The target is a DUF1476 domain-containing protein from Rhodospirillales. Its site is a largely helical surface with an adjoining loop, where exposed hydrophobic side chains lie among charged ones.

Target sequence: MSNSFNDREKAFESKFSHDQETDFKINARRNKLLGLWAAGKLGLSDDEADAYAQEVVKADFEEVGHDDVVRKVLADFTEKGIDISKHLIETELLKLTAVAREQVVSKE

The starting design is an 86-residue minibinder: SRRRRRRRRIRQRIFKVLVKPLYRARRIRRRLVRRVARAERDGEGDSEETRRDRRIIRILRAIMAVLLPHHLGSLEADEREAREDQ

Computed backbone of the complex, before any changes:
């Protein structure tokens, strides 16, 4: 009996690590897409929209709780007087998660 | 195809050294921040355990500040490469 147990364990660990990488890529891509969507609502130019989207991606790493990017976008909308609810932002994020998944998975 | 395989190996190394530790640090920091907030509500904000948690939060924040710009650069590089492959 050769090292069949080691071979299966290595295959499982490789697939598991790849799935984690894919999930992180989807997370980052979805946050960028949310930022671009929000930039459109804020009336930003193309260059400003790219910078804003980067700030939304950064927000995922700054603070408290599960809603860091939603909270940032909501705060920015509120500051500019844009009447878009937290629920609507969350709904858009869910839709963009599917879009991000397709974009990340299609490159693999 | 040798170029594509080399790029894949480089991205895997970047994931292990940069991306995975960054997201792990984020997860741990969020857990500690919630724990500190709970301790403050419970009147234990000055305990040695809570002070230790605050120190760890500061360390994790510093680590993430170092790693995050590289992660953002990696995302931009991946996006540029995808456009070139179309």
């Amino acid at each position: 009996m050769s090292n069949s147990f080691n071979d299966r364990e290595k295959a499982f660990e490789s697939k598991f690590s790849h799935d984690q990488e894919t999930d992180f890529k989807i997370n980052a891509r979805r946050n960028k897409l949310l930022g671009l969507w929000a930039a459109g609502k804020l009336g930003l130019s193309d260059d400003e929209a790219d910078a804003y989207a980067q700030e939304v991606v950064k927000a995922d790493f700054e603070e408290v709780g599960h809603d860091d990017v939603v909270r940032k976008v909501l705060a920015d909308f509120t500051e500019k007087g844009i009447d878009i609810s937290k629920h609507l932002i969350e709904t858009e994020l869910l839709k963009l998660t599917a879009v991000a998944r397709e974009q990340v998975v299609s490159k693999e | 195809s040798r170029r594509r395989r080399r790029r894949r190996r480089i991205r895997q190394r970047i994931f292990k050294v940069l991306v995975k530790p960054l997201y792990r640090a984020r997860r741990i920091r969020r857990r500690l921040v919630r724990r500190v907030a709970r301790a403050e509500r419970d009147g234990e904000g000055d305990s040695e355990e809570t002070r230790r948690d605050r120190r760890i939060i500061r360390i994790l924040r510093a680590i993430m500040a170092v790693l995050l710009p590289h992660h953002l650069g990696s995302l931009e590089a991946d996006e540029r490469e995808a456009r070139e492959d179309q």

Two binder helices meet the target around its phenylalanines F24 and F61, and the first also reaches the target loop bearing E63 and V64. All structures and effects on binding described here are computed, not measured. Each mutant is compared with the reference, the best design up to that point.

The first replacement is V33R, in the first helix, where valine rests against target V64. Carrying it, the modelled complex appears about as stable as the reference. The arginine hydrogen-bonds to the backbone of target E62 and E63 and forms a salt bridge with D67. These polar gains may only offset the cost of shedding water and losing the hydrophobic contact. V33 stays.

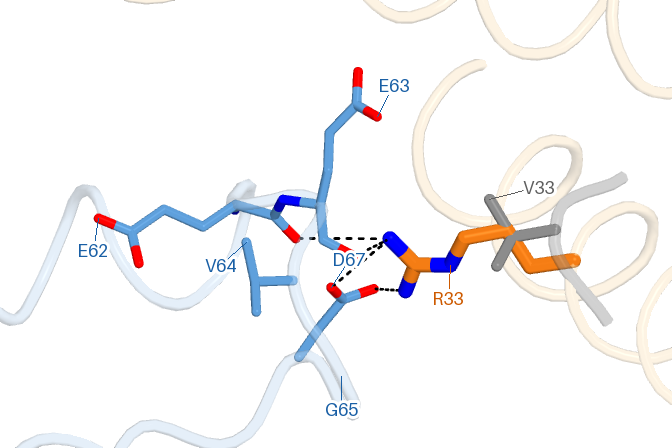
V33R, with the old side chain gray, the new one orange, and target residues including E62, E63, V64 and D67 blue. In every panel, a dashed line is a polar contact in that particular model; the description keeps to bonds found in a majority of the models.

The next mutant pairs Q12A with L68I. Q12, in the first helix, has no lasting target contact; L68, in the second, lies against target K58 and F61. The prediction is better binding, and both replacements are kept. A12 also stays clear of the target, while I68 retains only F61. Isoleucine may fit that ring better, or alanine may steady the helix, but the contacts do not settle it.

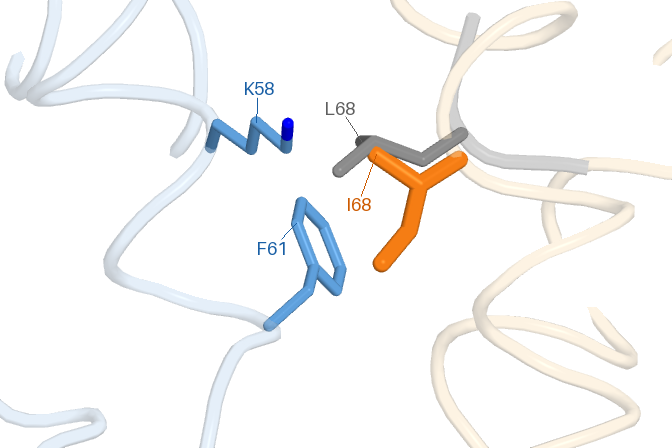
L68I beside target K58 and F61.

Y23K and H71N alter one residue in each helix. Y23 touches target F24 and F61 and hydrogen-bonds to N27, while H71 touches F61. With this pair, the binder is probably far weaker than the reference, which stands. No bound arrangement is predicted with confidence. Exchanging two rings for charged or polar chains plausibly leaves the target's phenylalanines poorly covered.

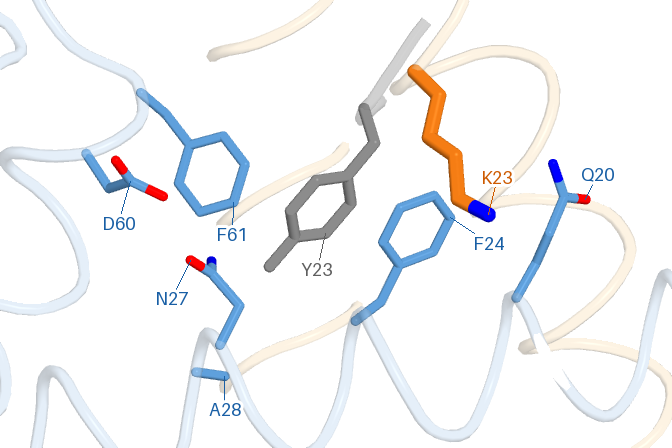
Y23K laid onto the reference pose, near target F24, N27 and F61.

R26M and L72E also span both helices. R26 forms a salt bridge with target D60 and leans on F61; L72 meets target V57 and K58. The computed result is a far worse binder, and the pair is dropped. Its placement on the target is uncertain. The lost salt bridge, a carboxylate in a nonpolar contact, or both could be responsible.

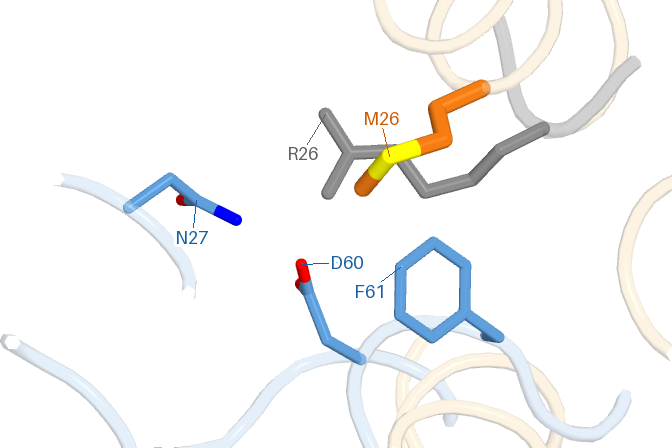
R26M laid onto the reference pose, near target N27, D60 and F61.

V19L and H71M change a first-helix valine touching target F24 and the histidine touching target F61. This mutant is predicted to bind more tightly and becomes the reference. The binder shifts: L19 reaches target Q20, E21 and F24, and M71 settles on F24. Binder L22 moves from target F61 to F24, while Y23 gives up target F61 and N27 and gains Q20. Closer hydrophobic enclosure of F24 may explain the gain, which cannot be assigned to either replacement here.

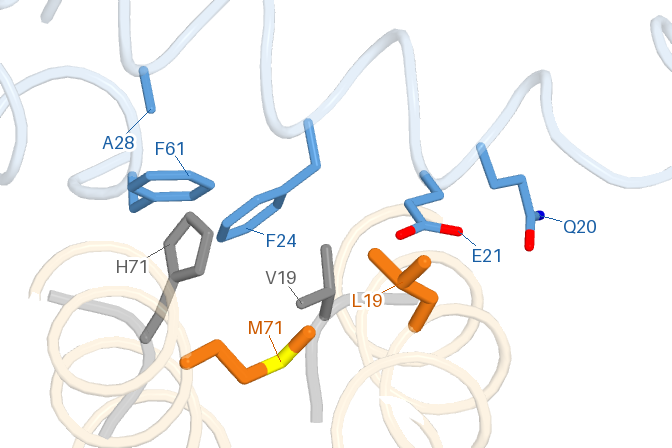
V19L and H71M with target Q20, E21, F24 and F61.

In the mutant combining R29G and L75E, the first-helix arginine being replaced hydrogen-bonds to the backbone of target F61, and the second-helix leucine covers target F24 and K25. Given both, the binder is expected to bind far worse, so neither is kept. No reliable complex emerges. Glycine may loosen the helix, and glutamate is probably a poor partner for a nonpolar ring.

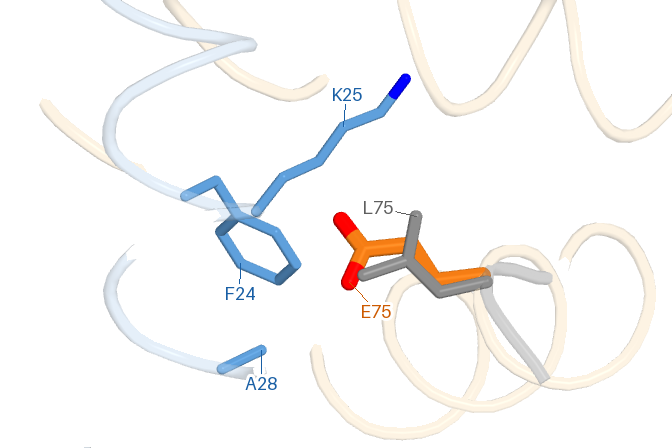
L75E laid onto the reference pose, near target F24, K25 and A28.

M71I alone replaces the methionine lying on target F24. The modelled complex appears less stable than the reference, and M71 stays. Isoleucine still touches F24, so hydrophobicity by itself seems insufficient. The longer, unbranched methionine may follow the ring more closely.

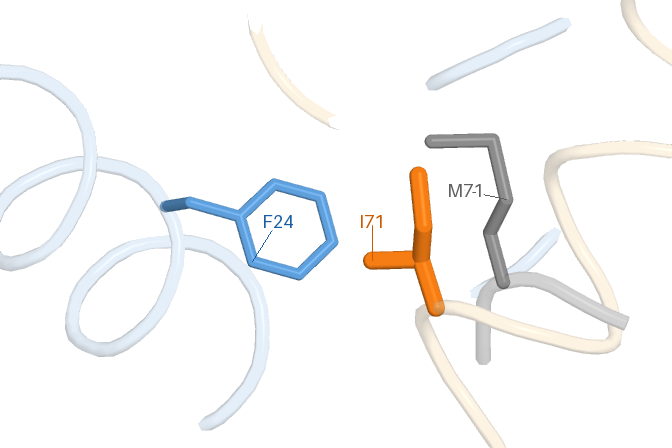
M71I beside target F24.

L19F and L72R replace two leucines, the first touching target Q20, E21 and F24, the second target F24 and V57. The prediction is far worse binding, leaving the reference unchanged. The new contacts cannot be placed reliably. Phenylalanine may be too bulky at position 19, and arginine may bring charge into a hydrophobic patch.

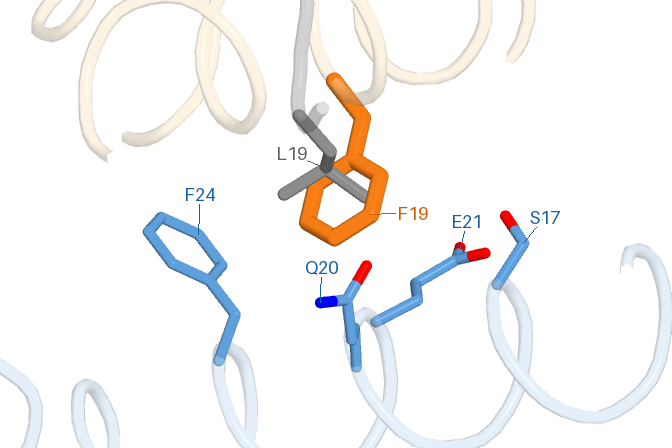
L19F with target S17, Q20, E21 and F24.

L22F and R29A both fall in the binder's first helix, where L22 touches target F24 and R29 bonds to the backbone of target F61. Carrying them, the binder is predicted to be far stronger, and it becomes the reference. F22 spans both target phenylalanines, while A29 meets target V64, joined by binder V33 and M64. An aromatic cluster and a closer fit to the loop may both contribute. The arginine's hydrogen bond appears dispensable in this setting.

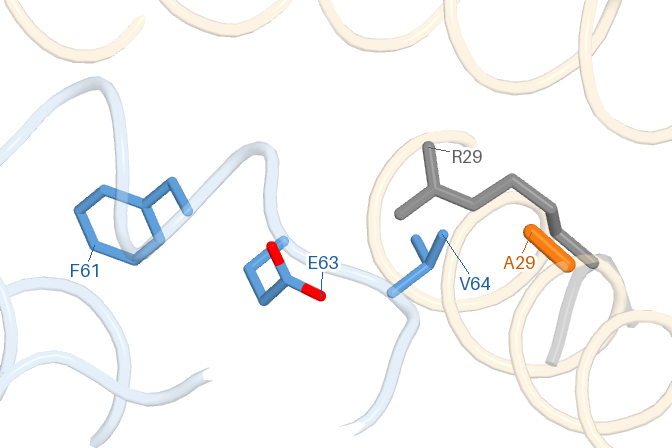
R29A beside target F61, E63 and V64.

M71A trims the methionine on target F24 to a methyl group. The computed result is a far worse binder, and methionine is retained. Alanine still contacts F24 but presumably buries much less of it. Together with M71I, this suggests that reach and shape matter here, beyond the mere presence of a contact.

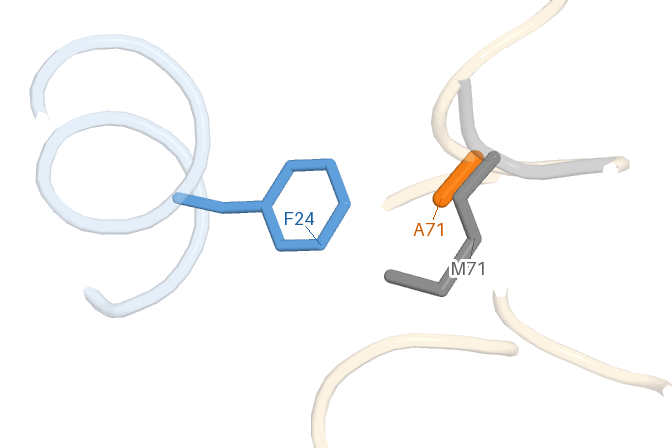
M71A beside target F24.

Y23I comes with L72M. Y23 now touches target Q20 and F24 and hydrogen-bonds to D23 and the F24 backbone; L72 touches target F24, V57 and F61. The mutant is predicted to bind less tightly than the reference and is set aside. I23 keeps only Q20, and M72 trades F24 for target K58. Lost hydrogen bonds and thinner coverage of F24 are plausible causes.

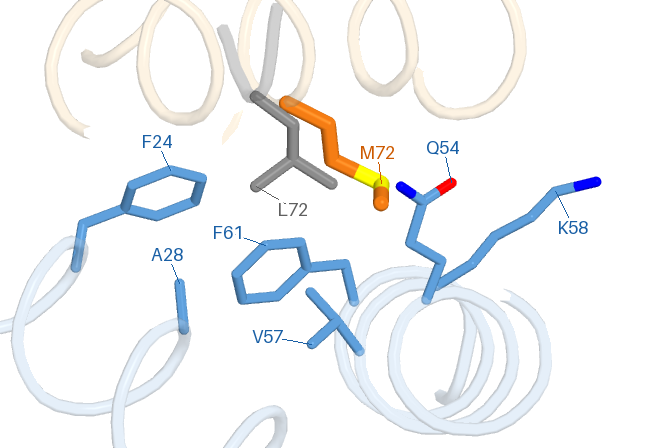
L72M among target F24, V57, K58 and F61.

A65R replaces a second-helix alanine that makes no regular contact with the target. Given this replacement, the binder is expected to bind about as well as before, and A65 stays. The arginine forms a salt bridge with target E62. As at position 33, an ion pair at the edge may gain little because water competes for both partners.

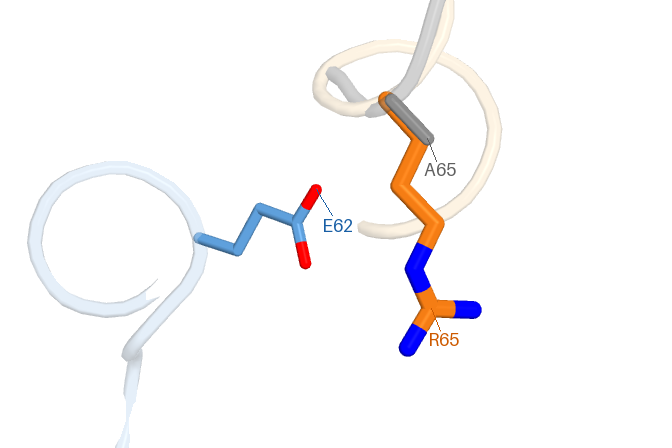
A65R beside target E62.

R26K and R30G replace first-helix arginines. R26 bonds to the backbone of target D60 and rests on F61, while R30 lies along target V64. The modelled complex appears less stable than the reference, so both arginines remain. K26 bonds instead to the backbone of target F61 and E63, and G30 only grazes V64. Reduced packing and a more flexible helix could explain the loss.

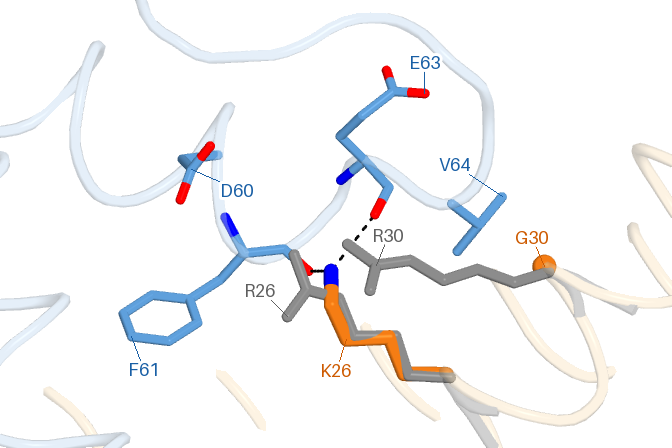
R26K and R30G with target D60, F61, E63 and V64.

F15V and I68V shorten one side chain in each helix. F15 touches target E21 and F24, and I68 touches target F61 and E62. The prediction is far worse binding, and neither is adopted. V15 keeps only F24, whereas V68 keeps both partners and adds target K58. Binder F22 also loses target F24, and Y23 its bond to that backbone, suggesting that the disturbance spreads to neighbours.

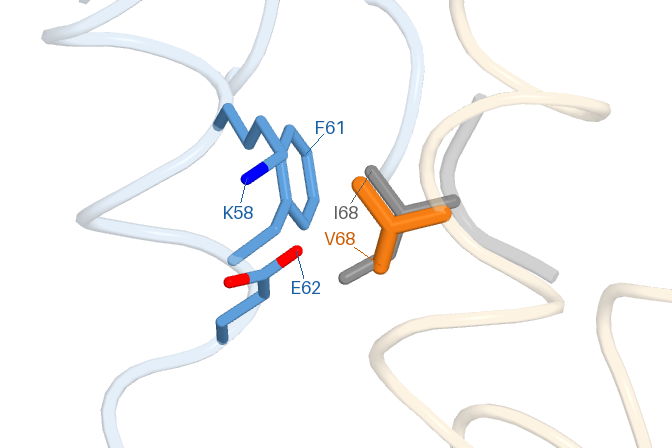
I68V beside target K58, F61 and E62.

L72A and L75V shorten leucines a turn apart in the second helix. Both touch target F24, with L72 also on target V57 and F61, and L75 on target K25. This binder is predicted to be far weaker than the reference, which stands. V75 keeps its partners, but A72 is left with a faint contact to F24. A gap at position 72 is a likely cause, though valine may also weaken the helix.

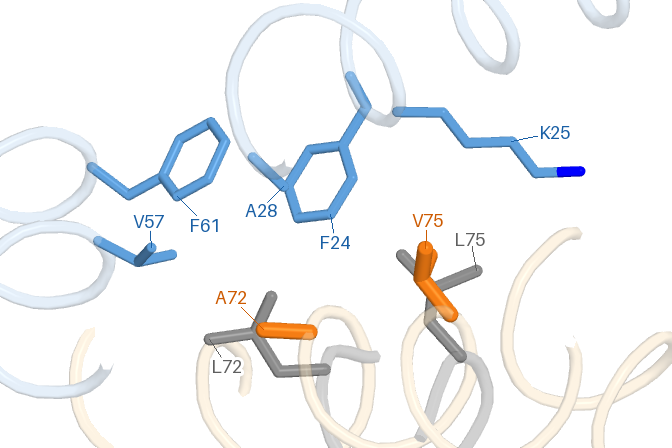
L72A and L75V with target F24, K25, V57 and F61.

L19V restores the original valine where leucine touches target Q20, E21 and F24. The computed result is a better binder, which becomes the reference. V19 keeps Q20 and E21 but leaves F24, and binder F15 gains target K25. A smaller residue may let its neighbours settle. This hints that H71M supplied the earlier joint gain, although the surroundings have since changed.

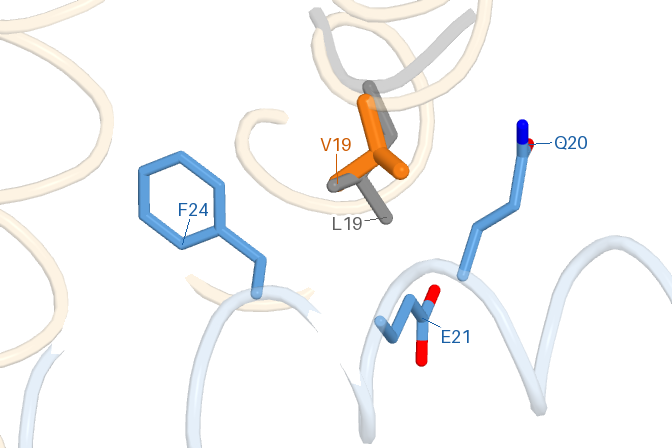
L19V beside target Q20, E21 and F24.

This last mutant is the best overall, carrying Q12A, L22F, R29A, L68I and H71M. Its interface is modelled with confidence, and it is predicted to bind far better than the starting design.

Final sequence: SRRRRRRRRIRARIFKVLVKPFYRARRIARRLVRRVARAERDGEGDSEETRRDRRIIRILRAIMAVLIPHMLGSLEADEREAREDQ

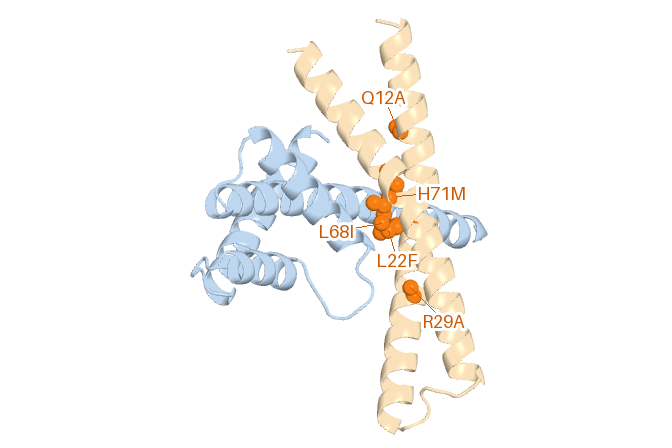
The final complex, with the target pale blue, the binder pale orange, and side chains that differ from the start as orange spheres.

The predictions favor a binder that surrounds target F24 and F61 with well-fitted hydrophobic side chains: aromatic F15, F22 and Y23 from one helix, and I68, M71, L72 and L75 from the other. Y23 also hydrogen-bonds to the target. Single replacements support a long, flexible methionine at 71 and a compact valine at 19; the evidence for the others comes from pairs.

Toward the loop, the favored design uses R26 to hydrogen-bond to the target backbone and gathers a small A29, with R30, V33 and M64, around target V64. Binder E79 pairs with target R29 and K32, though its contribution is untested. The predictions argue against putting charge into the hydrophobic patch, markedly shortening its side chains, adding bulk at 19, or placing glycine in the first helix. Extra salt bridges at the rim bring no predicted gain.